User: How can a small protein grip a site where an exposed strand edge, greasy side chains and acidic groups lie side by side? The target is 4a-hydroxytetrahydrobiopterin dehydratase from a Candidatus Saccharibacteria bacterium, and the binder is a 67-residue minibinder.

Target sequence: MSQTPIRSKIGIITRVWNEENNKLVREFTFADFKSALKFVNKLGDIAENMNHHPDIELSWGKVRISLTTHSSNGITENDRKLANKIDEIIN

Starting binder sequence: MSSDFEFTFTEKLGGGYYAIIEAGKDKAHIHIRNEDDDSDDPWRIKIPDNDEEKFKELLEWVKEKFS

The predicted pose of the binder on its target:
Amino acid sequence: MSQTPIRSKIGIITRVWNEENNKLVREFTFADFKSALKFVNKLGDIAENMNHHPDIELSWGKVRISLTTHSSNGITENDRKLANKIDEIIN
Amino acid sequence: MSSDFEFTFTEKLGGGYYAIIEAGKDKAHIHIRNEDDDSDDPWRIKIPDNDEEKFKELLEWVKEKFS
């Protein structure tokens, strides 16, 4: 049977995301470039399901994610939801 | 050794997706959009220290992901 993960906090709030210039920003580290791309692939499936896409900076062994709603020129609930779902890929 | 090459092109993908790609010696930017979707947030992928190997891997991944 299906099982729903238990949320640790009320609402969609990330503990490791930094707020910078109206964006939620987090860096993730990996062993190499290919591993970073694999992570980008997983978050891409989530982003497409939500029809909400992050800004991605991809380096050797690093992925820097910036979340904002460009049409609103700021952080919205969709950004916070996406941040939480991205965190679940790692955990 | 760095690359001095700079180019821009558009690549059609599957499912109505297309990629606008800018690549040069210090960076690559890829925007991925769908022709049937008016979303305000296209895919934006940036490589700030681009080289030929990274660009080839990313391009192959884009083509596979959105085939």

Model: All structures and binding effects here are computed, not measured. The starting binder pairs its fourth strand with the target's strand at Ile56 and Leu58, while its helix lies against the target helix bearing Phe33, Leu37 and Asn41. Each variant is built on the best design so far and compared with it.

User: Evaluate Phe66→Trp: better binder, worse binder, or equivalent?

Model: A worse binder, by prediction. Phe66, on the binder's helix, only grazes target Glu48, and the tryptophan variant cannot be placed reliably on the target. The larger ring may fit poorly, but so faint a contact explains little.

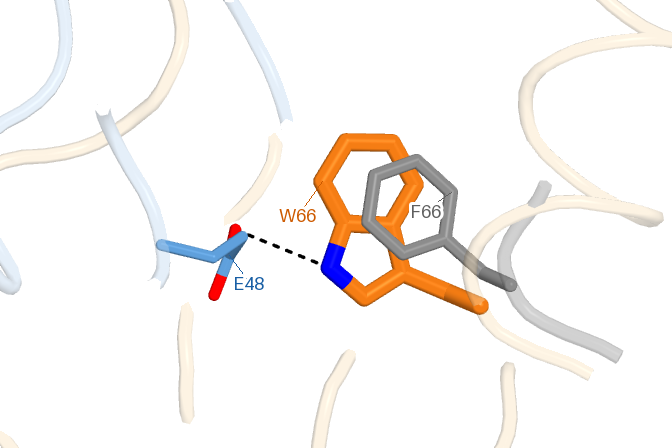
Phe66→Trp near target Glu48, with the old side chain gray, the new one orange and target residues blue. The close-ups each come from a single predicted structure, whose polar contacts are dashed; the text follows the consensus of the predictions, so the two can differ.

User: Is the Asp41→Leu + Ile45→Val variant worth pursuing for binding?

Model: No, it is predicted to bind far worse. The binder's loop residue Asp41 hydrogen-bonds through its backbone to target His53, and its strand residue Ile45 rests against target Ile56 and Leu58. The variant has no dependable docking position. A greasier loop or a smaller strand side chain could be responsible.

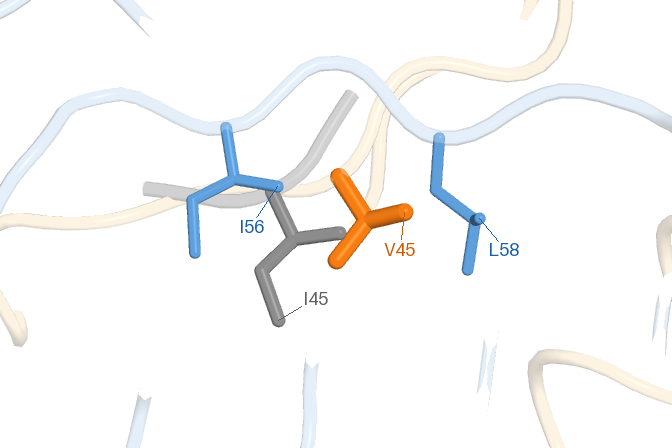
Ile45→Val with target Ile56 and Leu58.

User: What's Arg44→Lys likely to do to binding?

Model: Likely diminish it greatly. Arg44, on the binder's pairing strand, forms a salt bridge with target Asp55 and a hydrogen bond with target His70. With lysine, the modelled complex becomes uncertain. The charge is unchanged, so arginine's reach and broad hydrogen-bonding head probably matter.

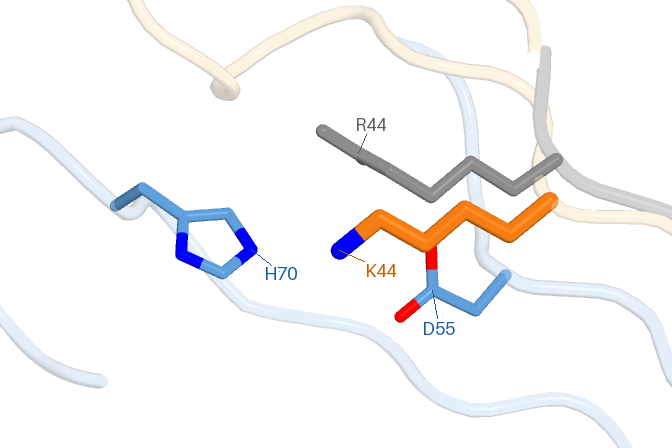
Arg44→Lys with target Asp55 and His70.

User: Evaluate Trp43→Leu + Trp61→Ser: better, worse, or equivalent?

Model: Far worse, in the prediction. The binder's strand residue Trp43 covers target Gly44, His53 and Ile56 and hydrogen-bonds to Glu48 and His53. Its helix residue Trp61 lies on target Leu37, Val40 and Asn41. No credible complex emerges without the two rings, plausibly because so much buried surface goes, though their shares cannot be separated.

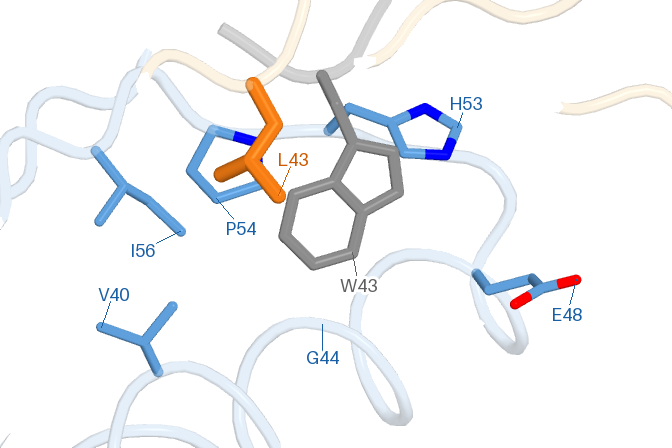
Trp43→Leu with target Val40, Gly44, Glu48, His53, Pro54 and Ile56.

User: Is Ile45→Thr worth pursuing for binding?

Model: No, predicted binding is far worse, and the binder's placement is doubtful. Threonine keeps the branched shape that suits a strand, but it is smaller and would bring a hydroxyl to target Ile56 and Leu58. That patch seems to need a full hydrophobic side chain.

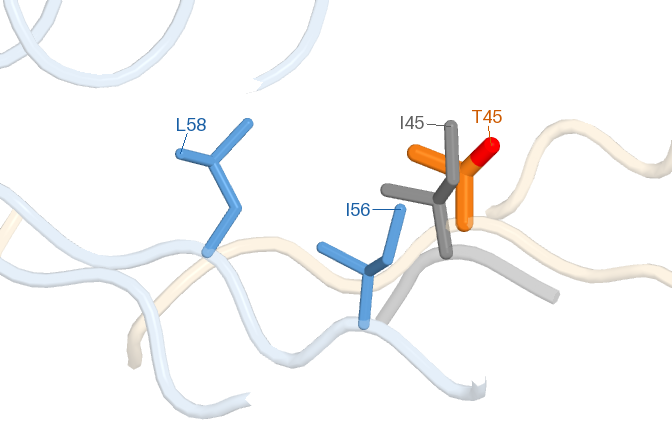
Ile45→Thr, overlaid on the earlier design's pose, with target Ile56 and Leu58.

User: What's Ile47→Gln + Glu57→Trp likely to do to binding?

Model: Likely weaken it severely. The binder's strand residue Ile47 lightly brushes target Phe33 and Leu58, and its helix residue Glu57 leans on that same Phe33. The variant finds no convincing fit. Glutamine may disturb a greasy corner, or tryptophan may crowd it.

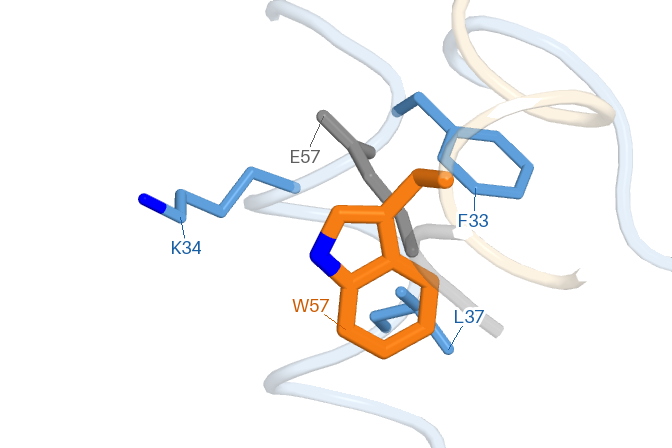
Glu57→Trp, overlaid on the earlier design's pose, with target Phe33, Lys34 and Leu37.

User: Evaluate Lys54→Tyr: better, worse, or equivalent?

Model: Equivalent, as predicted. Lys54, on the binder's helix, lies against target Phe33 and Trp60, and tyrosine meets the same rings. Lysine's carbon chain apparently covers them well enough, and the starting design remains the best so far.

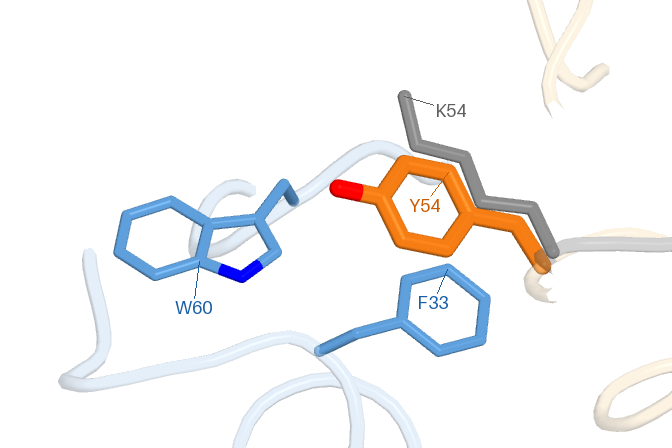
Lys54→Tyr with target Phe33 and Trp60.

User: Is Asp37→Arg worth pursuing for binding?

Model: Yes, it is predicted to bind better. Asp37, in a binder loop, hardly reaches target Asn51. Arginine hydrogen-bonds to it and forms a salt bridge with target Glu48, while elsewhere binder Glu57 gains a salt bridge with target Lys34. Replacing a short acid with a long base probably suits the acidic surface nearby. This becomes the best design so far.

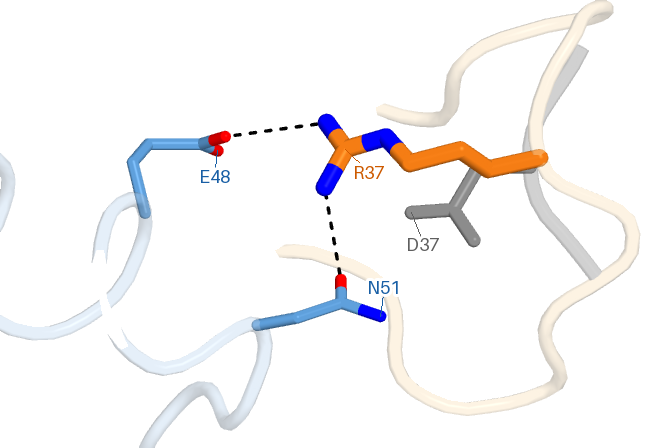
Asp37→Arg with target Glu48 and Asn51.

User: What's Asp41→Asn + Pro42→Tyr likely to do to binding?

Model: Likely enhance it greatly. In this binder loop, Asp41 engages target His52 and His53, whereas Asn41 hydrogen-bonds to target Asn51 and His53. Position 42 only skims His53 either way. Binder Arg44 gains a hydrogen bond to the His53 backbone, although binder Arg37 loses its bond to Asn51 and a little packing disappears elsewhere.

A neutral amide can both donate and accept hydrogen bonds, and removing proline may let the loop settle differently, but neither substitution can take sole credit. Both join Arg37 in the best design so far.

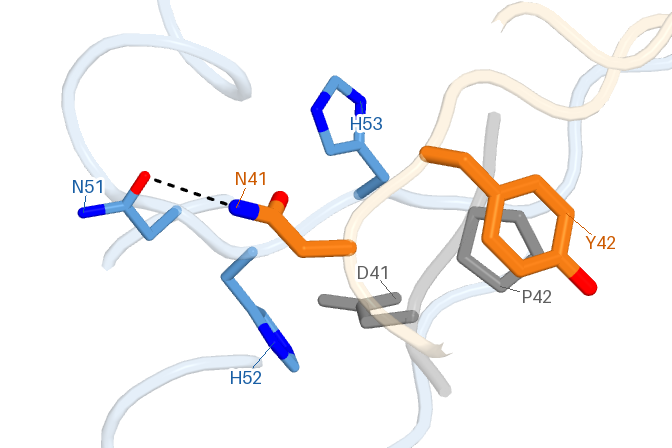
Asp41→Asn + Pro42→Tyr with target Asn51, His52 and His53.

User: Evaluate Arg44→Leu + Glu57→Asp: better, worse, or equivalent?

Model: A far worse binder, computationally. Leucine keeps the backbone pairing with target Ile56 but cannot make arginine's bonds to target Asp55 and the His53 backbone. The shorter aspartate still touches target Phe33 but lets go of Lys34. Either lost salt bridge could contribute, and new hydrogen bonds from binder Arg37 do not appear to compensate.

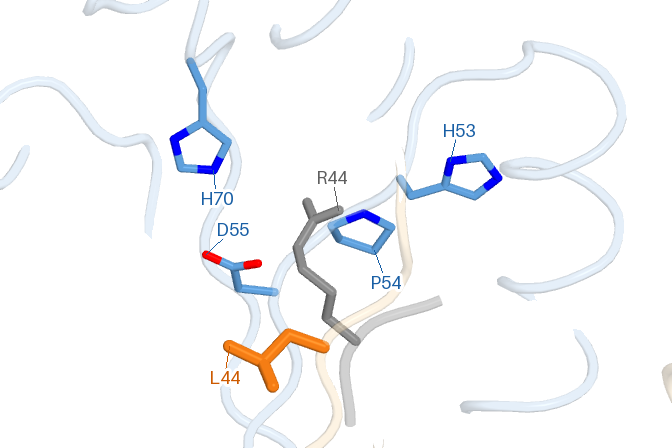
Arg44→Leu with target His53, Pro54, Asp55 and His70.

User: With the loop now changed, is Arg44→Lys worth pursuing for binding?

Model: No, it is again predicted to bind far worse. Lysine preserves the backbone pairing with target Ile56 but loses the links to target Asp55 and His53. Arginine's flat guanidinium group can serve several partners at once, which lysine's single amine seems unable to match here.

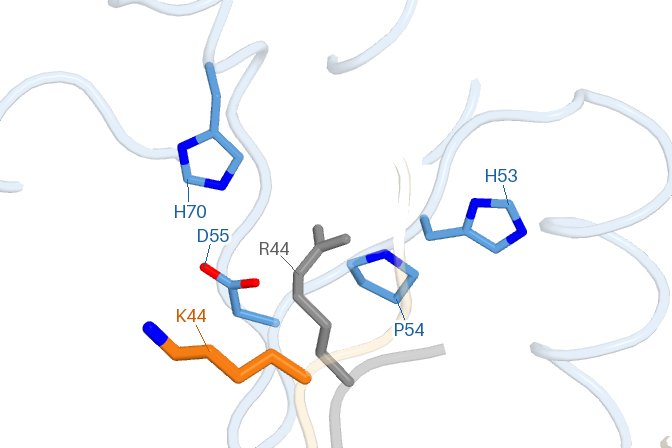
Arg44→Lys in the newer design, with target His53, Pro54, Asp55 and His70.

User: What's Arg44→Lys + Ile47→Leu likely to do to binding?

Model: Likely diminish it. Lysine touches target Asp55 without a salt bridge and misses the His53 backbone. Binder Leu47 sits more snugly on target Leu58 than isoleucine does, while binder Asp49 leaves target Ser59. The drop is smaller than with lysine alone, so leucine may offset part of the cost.

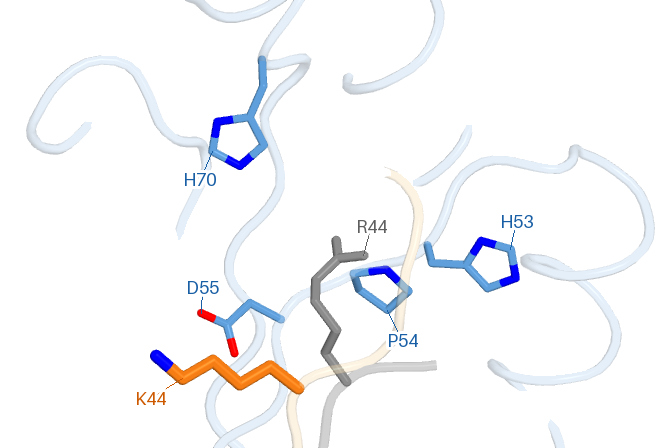
Arg44→Lys, from the variant with Ile47→Leu, beside target His53, Pro54, Asp55 and His70.

User: Evaluate Lys54→Thr: better, worse, or equivalent?

Model: Equivalent, according to the prediction. Threonine stays against target Phe33 but no longer reaches target Trp60. Together with the tyrosine result, this suggests that binder position 54 tolerates quite different sizes and needs no charge. Lysine stays.

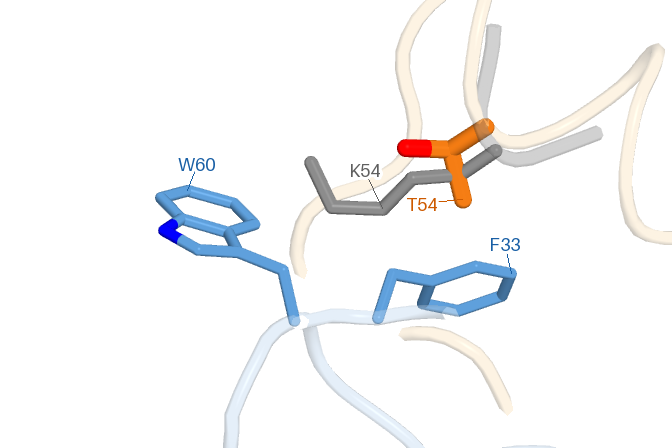
Lys54→Thr with target Phe33 and Trp60.

User: Is Trp43→Met + Asp49→Asn worth pursuing for binding?

Model: No, it is expected to bind far worse, with no trustworthy arrangement on the target. Binder Trp43 spreads over target Gly44, Glu48 and His53 and hydrogen-bonds to Glu48, while the binder's loop residue Asp49 touches target Ser59. Methionine lacks both the flat ring and its NH donor, a plausible cause, though the loop substitution may contribute.

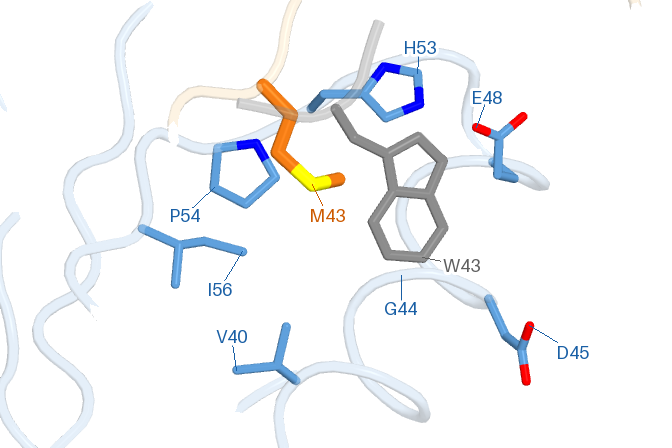
Trp43→Met with target Val40, Gly44, Asp45, Glu48, His53, Pro54 and Ile56.

User: What's Tyr42→Gln likely to do to binding?

Model: Likely reduce it. Both side chains make only glancing contact with target His53, but their neighbors change. Binder Asn41 and Arg44 lose their hydrogen bonds to His53, while binder Asp40 picks up target His52, His53 and Thr69. Tyrosine may therefore act indirectly, by holding the loop in a favorable shape.

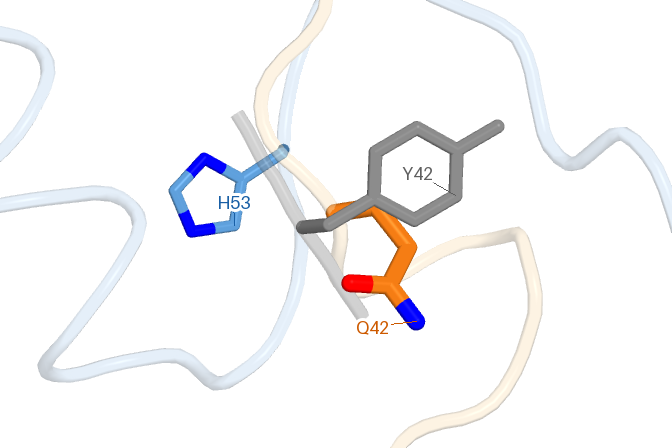
Tyr42→Gln with target His53.

User: Evaluate Arg44→Lys + Glu57→Leu: better, worse, or equivalent?

Model: Far worse, by prediction. Here lysine does form the salt bridge with target Asp55, but it still misses the His53 backbone. Leucine keeps contact with target Phe33 and Lys34 but cannot pair with the latter's charge. Blame cannot be divided, yet restoring the Asp55 bridge does not rescue this variant.

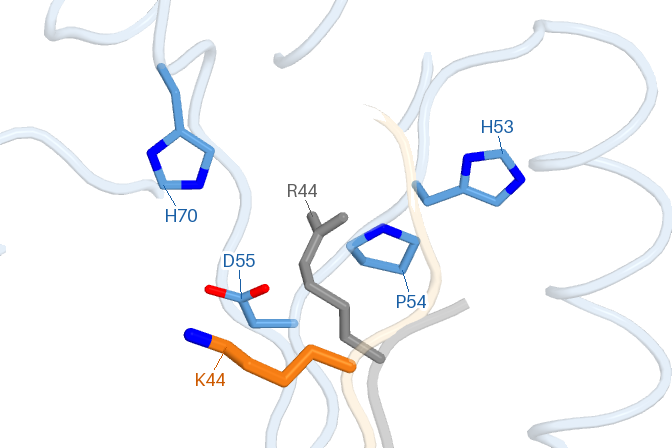
Arg44→Lys, from the variant with Glu57→Leu, beside target His53, Pro54, Asp55 and His70.

User: Is Trp43→Met + Glu57→Leu worth pursuing for binding?

Model: No, modelled binding is far worse. Methionine settles against target Ile56, giving up tryptophan's contacts with target Gly44, Glu48 and His53, and leucine again forfeits the salt bridge to target Lys34. Binder Arg37 also loses target Glu48, and binder Arg44 loses the His53 backbone. Greasy contact seems a poor replacement for this polar network.

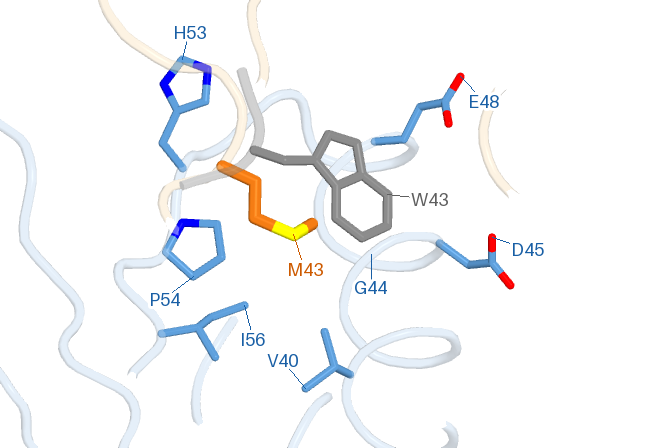
Trp43→Met, from the variant with Glu57→Leu, beside target Val40, Gly44, Asp45, Glu48, His53, Pro54 and Ile56.

User: What's Lys46→Arg + Ile47→Ala likely to do to binding?

Model: Likely diminish it sharply. On the binder's strand, arginine keeps the backbone bonds to target Ile56 and Leu58 and adds contact with target Glu57, and alanine touches Leu58. However, binder Ile45 slips off Leu58, Trp43 lies less closely on target Glu48, and Arg44 loses target His53. Alanine may leave a cavity that shifts the strand, though neither substitution is tested alone.

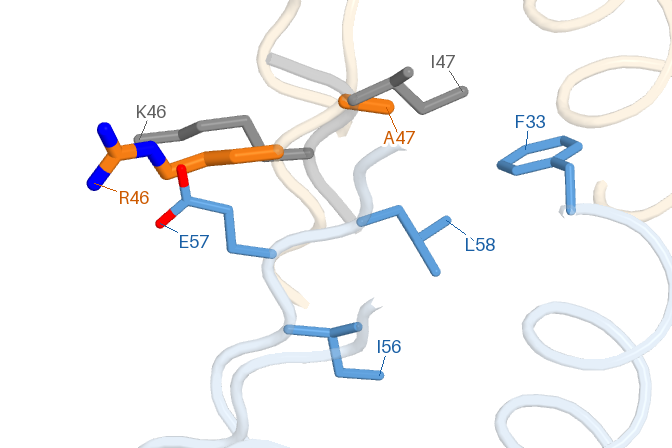
Lys46→Arg + Ile47→Ala with target Phe33, Ile56, Glu57 and Leu58.

User: Which design comes out best overall, and what does this target want from a binder?

Model: The best carries Asp37→Arg + Asp41→Asn + Pro42→Tyr. It is predicted to bind far better than the start, with a confidently modelled interface.

Final binder sequence: MSSDFEFTFTEKLGGGYYAIIEAGKDKAHIHIRNEDRDSDNYWRIKIPDNDEEKFKELLEWVKEKFS

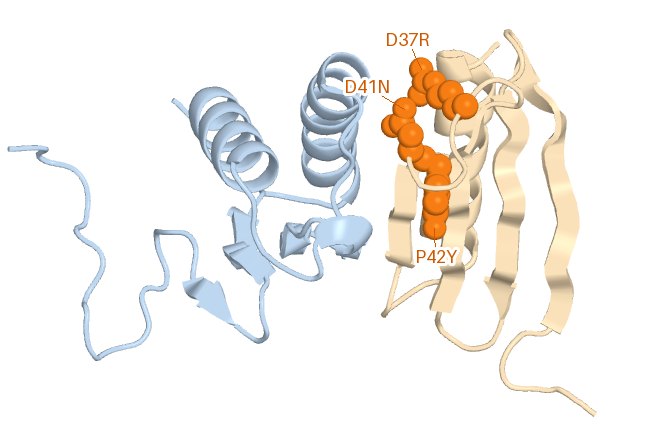
The whole final complex, with the target pale blue, the binder pale orange and side chains that differ from the start as orange spheres.

The predictions favor a binder strand whose backbone, at positions 44 and 46, pairs with target Ile56 and Leu58. Along it, they favor arginine at 44 for target Asp55 and His53, and a full-sized hydrophobic side chain at 45. Tryptophan at 43 and a bulky nonpolar residue at 47 also look preferable, although that evidence comes from paired substitutions.

In the binder's loop, they favor arginine at 37, facing target Glu48, and Asn41 together with Tyr42 beside target Asn51 and His53. On the binder's helix, the best design keeps Trp61 against target Leu37 and Asn41, and pairs Glu57 with target Lys34 and Lys65 with target Asp45, though none of these is tested alone. Position 54 appears permissive.

The predictions argue against lysine at 44, a small polar residue at 45, glutamine at 42 and tryptophan at 66. They also caution against trading away the interface tryptophans or salt bridges for simple greasy contact.